This site on a STAS domain protein posed a mixed chemical problem. Its strands and loops offered exposed backbone, charged side chains and small nonpolar patches, and an antibody Fv had to cover them while compensating for the water it displaced.

Target sequence: MTKKLPLTGDLKIASADDLAQQLNTALTNGDVTLCTKKLVSIDAASLQVLLSAFKTAQGLAHRFAVDMPSGSVLETALDRIALLPLAVVENGVLVGINSVQTRQVAA

Starting Fv: VH: EVQLVESGGGLVQPGGSLRLSCAASGFTFSDAWMNWVRQAPGKGLEWVGQIEKYGSSSTTHYAESVKGRFTISRDDSKNSLYLQMNSLKTEDTAVYYCAREDLEESYSIDYWGQGTTVTVSS VL: DIVMTQTPLSLSVTPGQPASISCKSSQSLQPGKDYSLLNWVLQKPGQSPQRLIYEASNRASGVPDRFSGSGSGTDFTLKISRVEAEDVGVYYCMQGYRGPTFGQGTKLEIK

Folding the sequences together gives this model.
């Protein structure tokens, strides 16, 4: 059964650890959908916590999805850190983020 | 205006199958989570299951009482929600409601259809 | 599953008098700080259900201000300040936290 988890207000550095614990607990217990319509702002630290939850979900074999309609606060935040081109979006839902691989240097 | 119109109810024998449809209009169907809720004669409301937004990641969830027997699907090109009911039991006799879920404010059901009646009887 | 328990299951009220319905959930309905995913639904005789209250205390569009919701965590209350004849029907609490589940319903009748 999917847990609907609303993100509301301003998510700043001070809330990043709380967000990480909340997501980990939720994903341990099942699939999670983040609802972001009431989100006002999100800083880079909180955004990275949110994005790392995709790996956490994969490791726990649970689905993680994030509401991200066009023009949303979350879309704008991903654009500011140049990760929007790596976003995997299906019908306004962020369902993954592709890895940026560092180019290997031949020894 | 939002409209949800269920159809496909009828009389069926125990062990039989039936497919319900819900025609939606007045909103962007592909953006909505949709639910089936039922009400046995003289009883309260019972959630049957839900289907998330259209896409390759559309996920379904079911009440334990119907898991393995019922399948929810959607066709966003037809603005339609479906409930396939297999291995029907007399306990499945109910009015079945199609219901839209609001993902903007309440994160719960905000609109209901008129219902369609399923009777499972010998 | 999150179990929703309503009390009373039946209520008979003189017109113009108040009514109060309690709903208790088996788990907290606050996924975060000040946010309760609890709704109240009314089914009038012969009609489909309709939403009255969302997020514990917010009235849906068109719902008269004599309806009010309160509560948080696991304990919630619906109040009708002055019951009118049009208020008869069955009231359900409904959680939106993990797939909707409903209370047993409270039938409101006029004395």
């Amino acid at each position: 059964m999917t847990k609907k988890l609303p993100l509301t207000g301003d998510l700043k550095i001070a809330s990043a650890d709380d967000l990480a614990q909340q997501l980990n607990t939720a994903l341990t217990n099942g699939d999670v959908t983040l609802c972001t319509k009431k989100l006002v702002s999100i800083d880079a630290a909180s955004l990275q916590v949110l994005l790392s939850a995709f790996k956490t979900a994969q490791g726990l074999a649970h689905r993680f999805a994030v509401d991200m309609p066009s023009g949303s606060v979350l879309e704008t935040a991903l654009d500011r850190i140049a990760l929007l081109p790596l976003a995997v979006v299906e019908n306004g839902v962020l369902v993954g983020i592709n890895s940026v691989q560092t180019r290997q240097v031949a020894a | 205006e939002v409209q949800l119109v269920e159809s496909g109810g009828g009389l069926v024998q125990p062990g039989g199958s039936l497919r319900l449809s819900c025609a939606a209009s007045g909103f962007t169907f592909s953006d909505a989570w949709m639910n089936w809720v039922r009400q046995a004669p003289g009883k309260g409301l019972e959630w049957v299951g839900q289907i998330e937004k259209y896409g390759s990641s559309s996920t379904t969830h079911y009440a334990e009482s119907v898991k393995g027997r019922f399948t929810i699907s959607r066709d966003d090109s037809k603005n339609s929600l479906y409930l396939q009911m297999n291995s029907l039991k007399t306990e499945d006799t109910a009015v079945y409601y199609c219901a839209r879920e609001d993902l903007e404010e309440s994160y719960s059901i905000d609109y209901w259809g008129q219902g369609t009646t399923v009777t499972v009887s010998s | 599953d999150i179990v929703m328990t309503q009390t009373p299951l039946s209520l008979s009220v003189t017109p113009g008098q108040p009514a109060s319905i309690s709903c208790k959930s088996s788990q907290s309905l606050q996924p975060g700080k000040d946010y309760s995913l609890l709704n109240w639904v009314l089914q009038k005789p012969g009609q489909s259900p309709q939403r009255l209250i969302y997020e514990a205390s917010n009235r849906a569009s068109g719902v008269p201000d004599r309806f009010s919701g309160s509560g948080s965590g696991t304990d919630f209350t619906l109040k009708i300040s002055r019951v009118e004849a049009e208020d008869v029907g069955v009231y359900y609490c409904m959680q939106g936290y993990r797939g909707p589940t409903f209370g047993q319903g409270t039938k409101l009748e006029i004395k």

All structures were predicted, and every binding outcome was computed from those modelled interfaces rather than measured. HC and LC mark the antibody's heavy and light chains, each numbered sequentially, and residues without a chain label belong to the target. Each design was built on the best one so far, called the reference, and substitutions were carried forward only where stated.

## Design 1: HC E52D/S108N

HC Glu52 in CDR-H2 formed a hydrogen bond with target Thr2 and a salt bridge with Arg63, while HC Ser108 in CDR-H3 grazed Lys4. Following E52D/S108N, the target was predicted to be bound about as well as by the starting reference. The shorter aspartate kept the salt bridge but lost Thr2, and the asparagine remained marginal. New contacts from HC Tyr54 to Thr33 and Ala65 may have compensated.

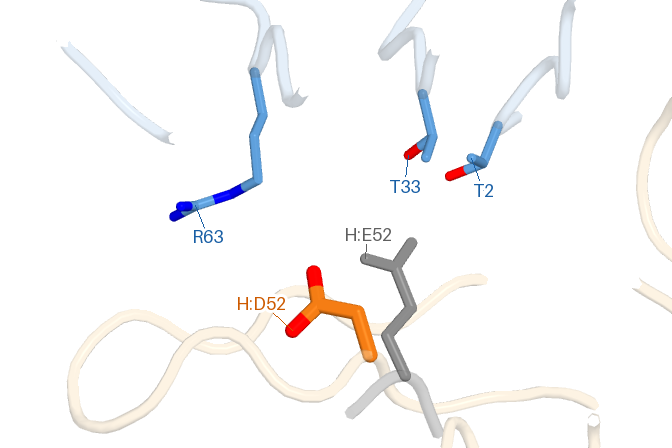
HC E52D with target Thr2, Thr33 and Arg63, showing the old side chain in gray, the new one in orange and target residues in blue. Throughout, dashed lines are the polar contacts of just the one model drawn; the discussion ignores those that don't recur across predictions.

## Design 2: HC S30L/W33Y

In CDR-H1, HC Ser30 made a backbone hydrogen bond to Asn91, and HC Trp33 lay against Thr2, Lys4 and Thr33. With S30L/W33Y applied, predicted binding was reduced. No reliable pose emerged. Losing the broad indole surface was a plausible cause, although the leucine could also have contributed.

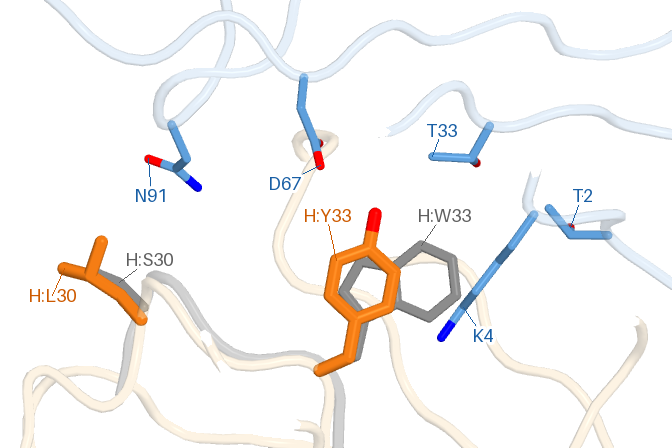
HC S30L/W33Y with target Thr2, Lys4, Thr33, Asp67 and Asn91.

## Design 3: HC K53N / LC Y97W

HC Lys53 paired with Asp67 and rested against Val93. LC Tyr97 in CDR-L3 lay along Lys3, hydrogen-bonded to it, and paired backbone to backbone with Lys4. Introducing K53N/Y97W lowered computed binding. The antibody could not be placed with confidence, so loss of the salt bridge or of the tyrosine hydroxyl remained only possible explanations.

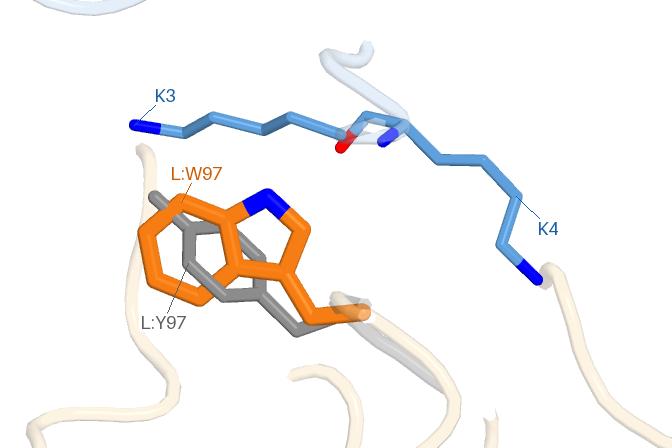
LC Y97W laid onto the reference pose, with target Lys3 and Lys4.

## Design 4: HC S30D/S57T

HC Ser30 hydrogen-bonded to Asn91, and HC Ser57 in CDR-H2 to neighboring Glu90. Following S30D/S57T, modelled binding roughly matched the reference. The antibody adopted a different pose in which neither new residue held a steady contact, suggesting that these loop hydrogen bonds were replaceable.

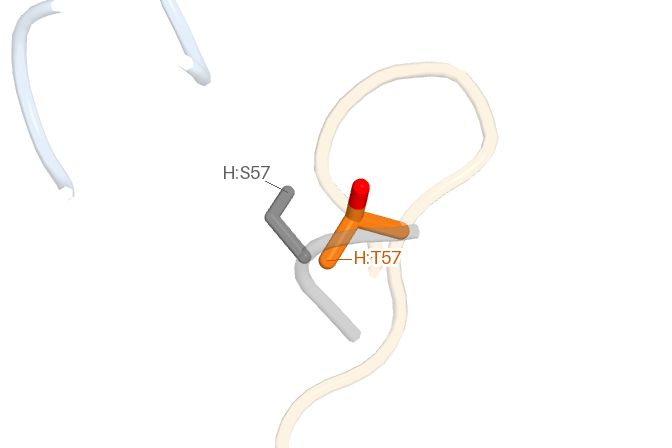
HC S57T, with the earlier antibody laid onto the new pose.

## Design 5: LC L37V

LC Leu37 in CDR-L1 sat against the ring of Pro6. With L37V applied, binding was expected to be weaker. The pose was uncertain, but valine is shorter and branches closer to the backbone, so it may have failed to reach this nonpolar patch.

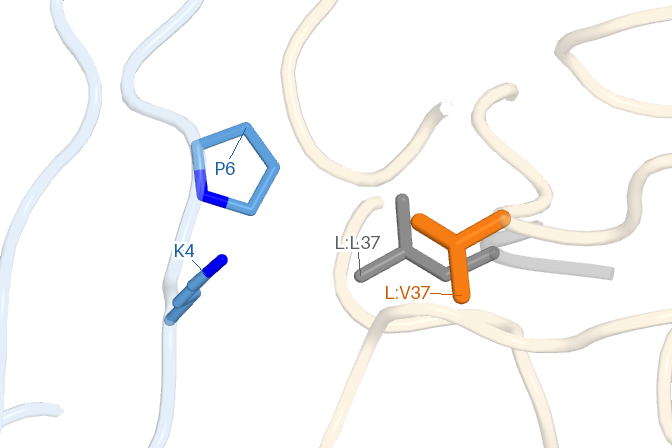
LC L37V with target Lys4 and Pro6.

## Design 6: HC A32Y/Y54L

HC Ala32 in CDR-H1 had no lasting target contact, and HC Tyr54 in CDR-H2 only brushed Asn91. Introducing A32Y/Y54L raised predicted binding, and this design became the reference. HC Tyr32 likewise made no steady contact, while HC Leu54 lightly touched Glu90 and Asn91. HC Ser57 lost a hydrogen bond to Glu90, and LC Tyr35 let go of Lys38. These contacts did not explain the gain, and neither substitution could be credited alone.

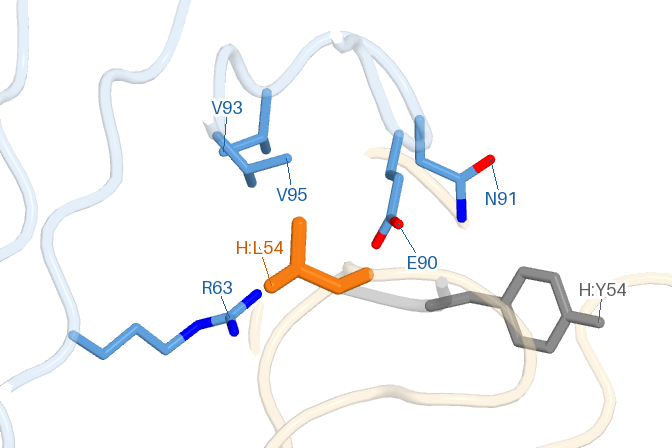
HC Y54L with target Arg63, Glu90, Asn91, Val93 and Val95.

## Design 7: HC T59M/E105V

HC Thr59 in CDR-H2 skimmed Arg63, and HC Glu105 in CDR-H3 made a backbone hydrogen bond to Lys38. Following T59M/E105V, the target was predicted to be bound less well than by the reference. Methionine settled against Arg63, but valine held no contact and the pose shifted. CDR-H3 found new polar contacts with Lys4 and Lys38, while HC Tyr107 lost its hold on Lys4 and Pro6, and HC Glu104 left Lys37. The exchange apparently cost more than it returned.

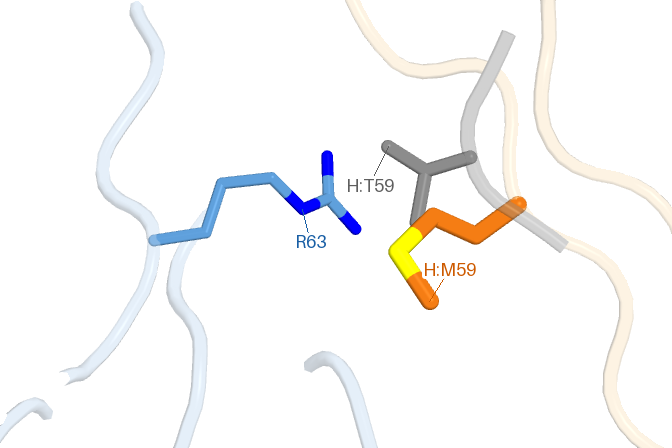
HC T59M with target Arg63.

## Design 8: LC G96Y

LC Gly96 in CDR-L3 made a backbone hydrogen bond to Lys4. With G96Y applied, computed binding was greatly reduced. There was no dependable pose to inspect. Tyrosine may have fitted poorly among the side chains that surrounded Lys4 in this reference.

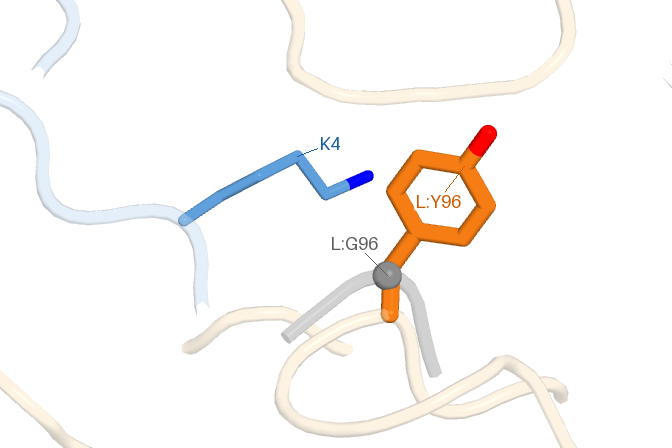
LC G96Y laid onto the reference pose, with target Lys4.

## Design 9: LC R98E

LC Arg98 in CDR-L3 lay against Met1 and Lys3, its positive charge close to that of the lysine. Introducing R98E raised predicted binding greatly, and the substitution was carried into the new reference. Glutamate kept the Met1 contact and formed a salt bridge with Lys3. Elsewhere, HC Thr59 closed onto Arg63 and LC Pro31 onto Leu5. Turning repulsion into attraction was the likely main reason for the gain.

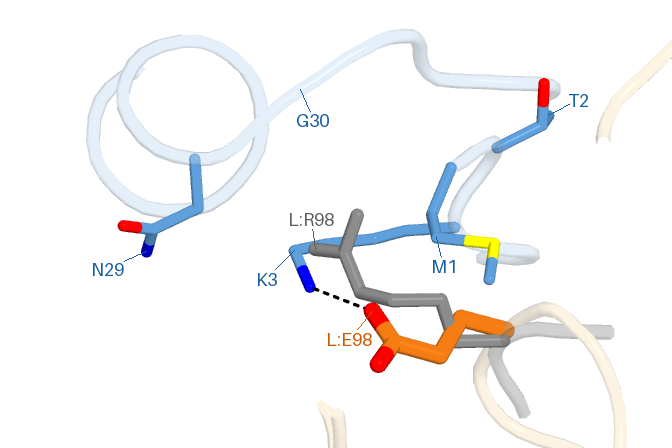
LC R98E with target Met1, Thr2, Lys3, Asn29 and Gly30.

## Design 10: HC E101L / LC K33E

HC Glu101 in CDR-H3 formed a salt bridge with Lys4, whereas LC Lys33 in CDR-L1 had no steady partner. Following E101L/K33E, modelled binding fell far below the reference. Leucine touched Lys4 but could not balance its charge, HC Tyr107 lost its backbone hydrogen bond there, and LC Glu33 found no partner. Covering the lysine while removing its counter-charge probably hurt, though the LC charge reversal was not tested separately.

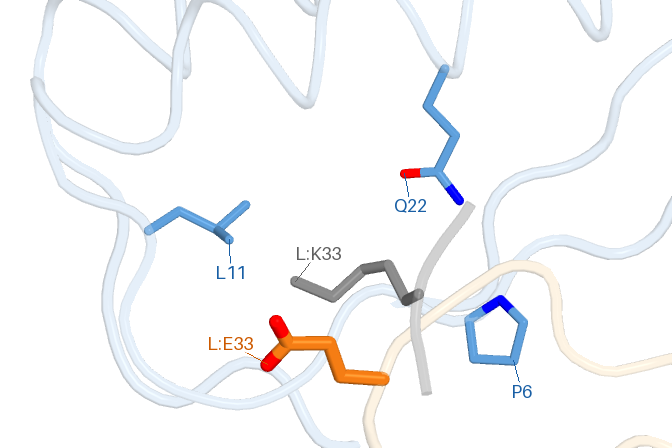
LC K33E with target Pro6, Leu11 and Gln22.

## Design 11: HC E52A/L54Y

HC Glu52 engaged Thr2 and Arg63, and HC Leu54 leaned on Val93. With E52A/L54Y applied, predicted binding was sharply reduced. Alanine held no contact, although tyrosine hydrogen-bonded to Thr33 and covered Ala65, Val93 and Val95. Hydrogen bonds from other antibody residues to Thr2 and Lys4 also disappeared. The added packing seemingly could not make up for these losses and the missing Arg63 salt bridge.

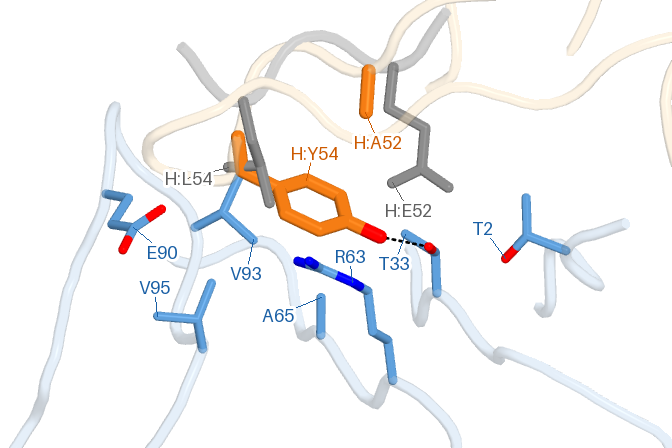
HC E52A/L54Y with target Thr2, Thr33, Arg63, Ala65, Glu90, Val93 and Val95.

## Design 12: HC G55N

HC Gly55 in CDR-H2 made a backbone hydrogen bond to Glu90. Introducing G55N left computed binding essentially intact. Asparagine rested against Asn91 instead, and HC Glu104 came near the like-charged Asp67. The exchange at this target loop appeared to be roughly even.

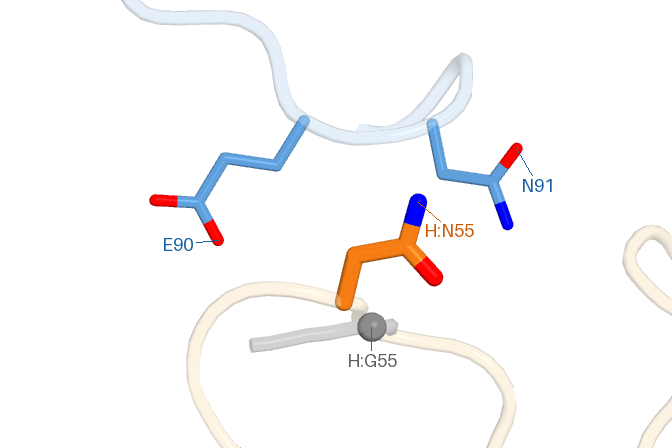
HC G55N with target Glu90 and Asn91.

## Design 13: LC E55Y/Y97L

LC Glu55 in CDR-L2 formed a salt bridge with Lys38, while LC Tyr97 covered Lys3 and Leu5 and paired with the Lys4 backbone. Following E55Y/Y97L, the target was expected to be bound far less well than by the reference. LC Tyr55 merely grazed Pro6, and LC Leu97 kept Lys3 and the backbone pairing but lost Leu5. The missing salt bridge, the smaller packing surface or both could have been responsible.

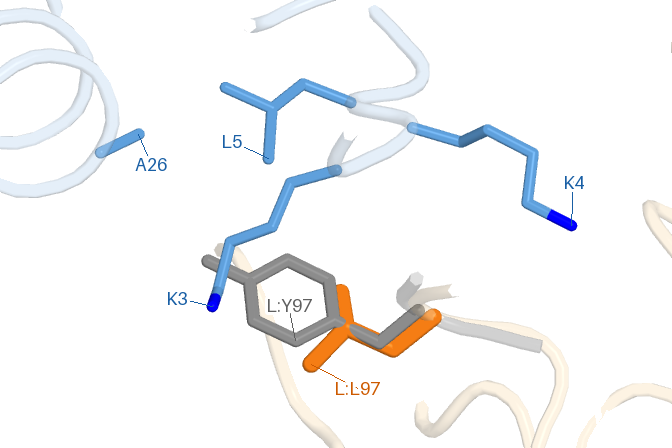
LC Y97L with target Lys3, Lys4, Leu5 and Ala26.

## Design 14: HC S30M/S108M

HC Ser30 had its backbone hydrogen bond to Asn91, and HC Ser108 lay at the fringe of Lys4. With S30M/S108M applied, modelled binding was reduced. HC Met30 kept the bond, while HC Met108 had no steady contact. A backbone bond to Asn91 passed from HC Lys53 to HC Leu54, which left Val93, so the cost may have come indirectly through CDR-H2.

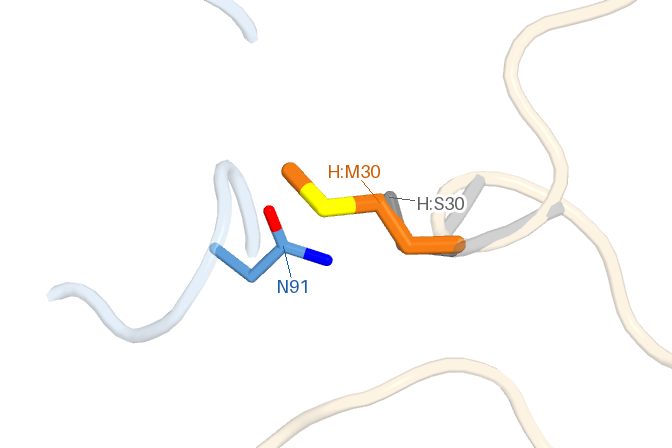
HC S30M with target Asn91.

## Design 15: HC E101D / LC G96W

Both original residues held Lys4, HC Glu101 by a salt bridge and LC Gly96 by a backbone hydrogen bond. Introducing E101D/G96W raised predicted binding, making this design the reference. Both interactions survived, and tryptophan added packing against Lys4 and Cys35. LC Tyr97 and HC Tyr107 gained packing too, although hydrogen bonds to Thr2 and from HC Tyr107 to Lys4 were lost.

The extra buried surface probably outweighed those losses. Since tyrosine alone at LC position 96 had fared badly, either the shorter aspartate made room for a ring or the indole simply fitted better. The paired substitutions could not settle which.

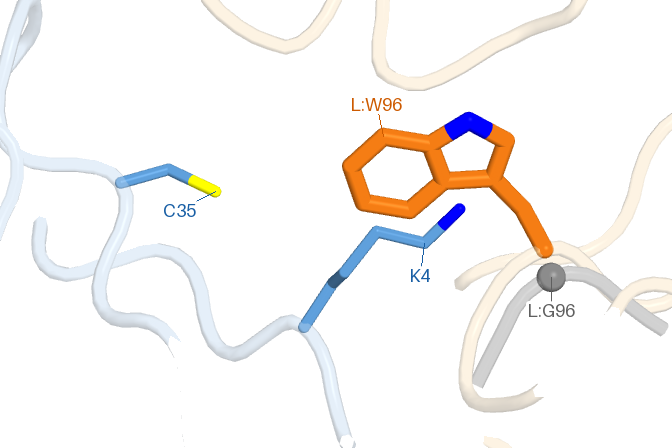
LC G96W with target Lys4 and Cys35.

## Design 16: HC E52K

HC Glu52 still formed its salt bridge with Arg63. Following E52K, computed binding was far poorer than that of the reference. No trustworthy pose was obtained, but lysine presumably faced repulsion from the arginine. A need for negative charge here would also fit the tolerated aspartate and the poorly performing alanine design.

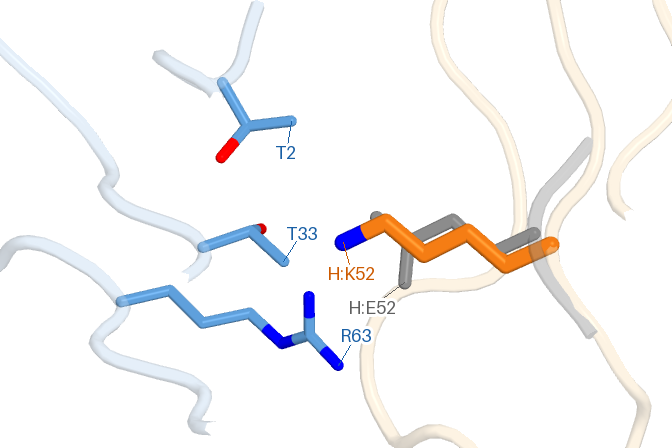
HC E52K laid onto the reference pose, with target Thr2, Thr33 and Arg63.

## What the predictions favored

Design 15 was the best overall, with a confidently modelled interface and far better predicted binding than the start. It carried HC A32Y/Y54L/E101D and LC G96W/R98E.

Final Fv: VH: EVQLVESGGGLVQPGGSLRLSCAASGFTFSDYWMNWVRQAPGKGLEWVGQIEKLGSSSTTHYAESVKGRFTISRDDSKNSLYLQMNSLKTEDTAVYYCARDDLEESYSIDYWGQGTTVTVSS VL: DIVMTQTPLSLSVTPGQPASISCKSSQSLQPGKDYSLLNWVLQKPGQSPQRLIYEASNRASGVPDRFSGSGSGTDFTLKISRVEAEDVGVYYCMQWYEGPTFGQGTKLEIK

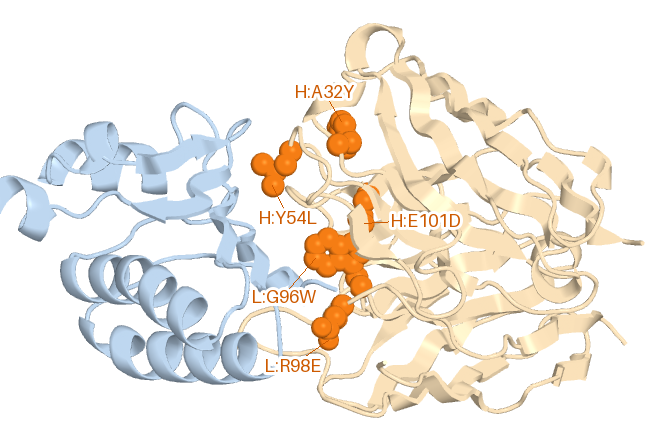
The whole final complex, with the target in pale blue, the antibody in pale orange and side chains that differ from the start as orange spheres.

The predictions favored acidic side chains opposite the target's basic ones: LC Glu98 at Lys3, HC Asp101 or Glu101 at Lys4, LC Glu55 at Lys38, and HC Glu52 or Asp52 at Arg63. HC Lys53 supplied the reverse pairing with Asp67. Single substitutions supported the charge preference at LC 98 and HC 52, while the others were inferred from paired changes.

Around these charges, the models favored broad aromatic or long aliphatic side chains against the target's N-terminal segment: HC Trp33, LC Tyr97 and LC Trp96 (tested only with HC Asp101) around Lys4, and LC Leu37 at Pro6. CDR-L3 backbone hydrogen bonds to Lys4 accompanied that packing. HC Tyr32 and Leu54 were favored together for unclear reasons, and contacts with Glu90 and Asn91 appeared more exchangeable.

The predictions argued against positive charge beside Lys3 or Arg63, uncharged replacements for salt-bridging residues, smaller side chains at the main packing positions, and tyrosine introduced alone at LC 96.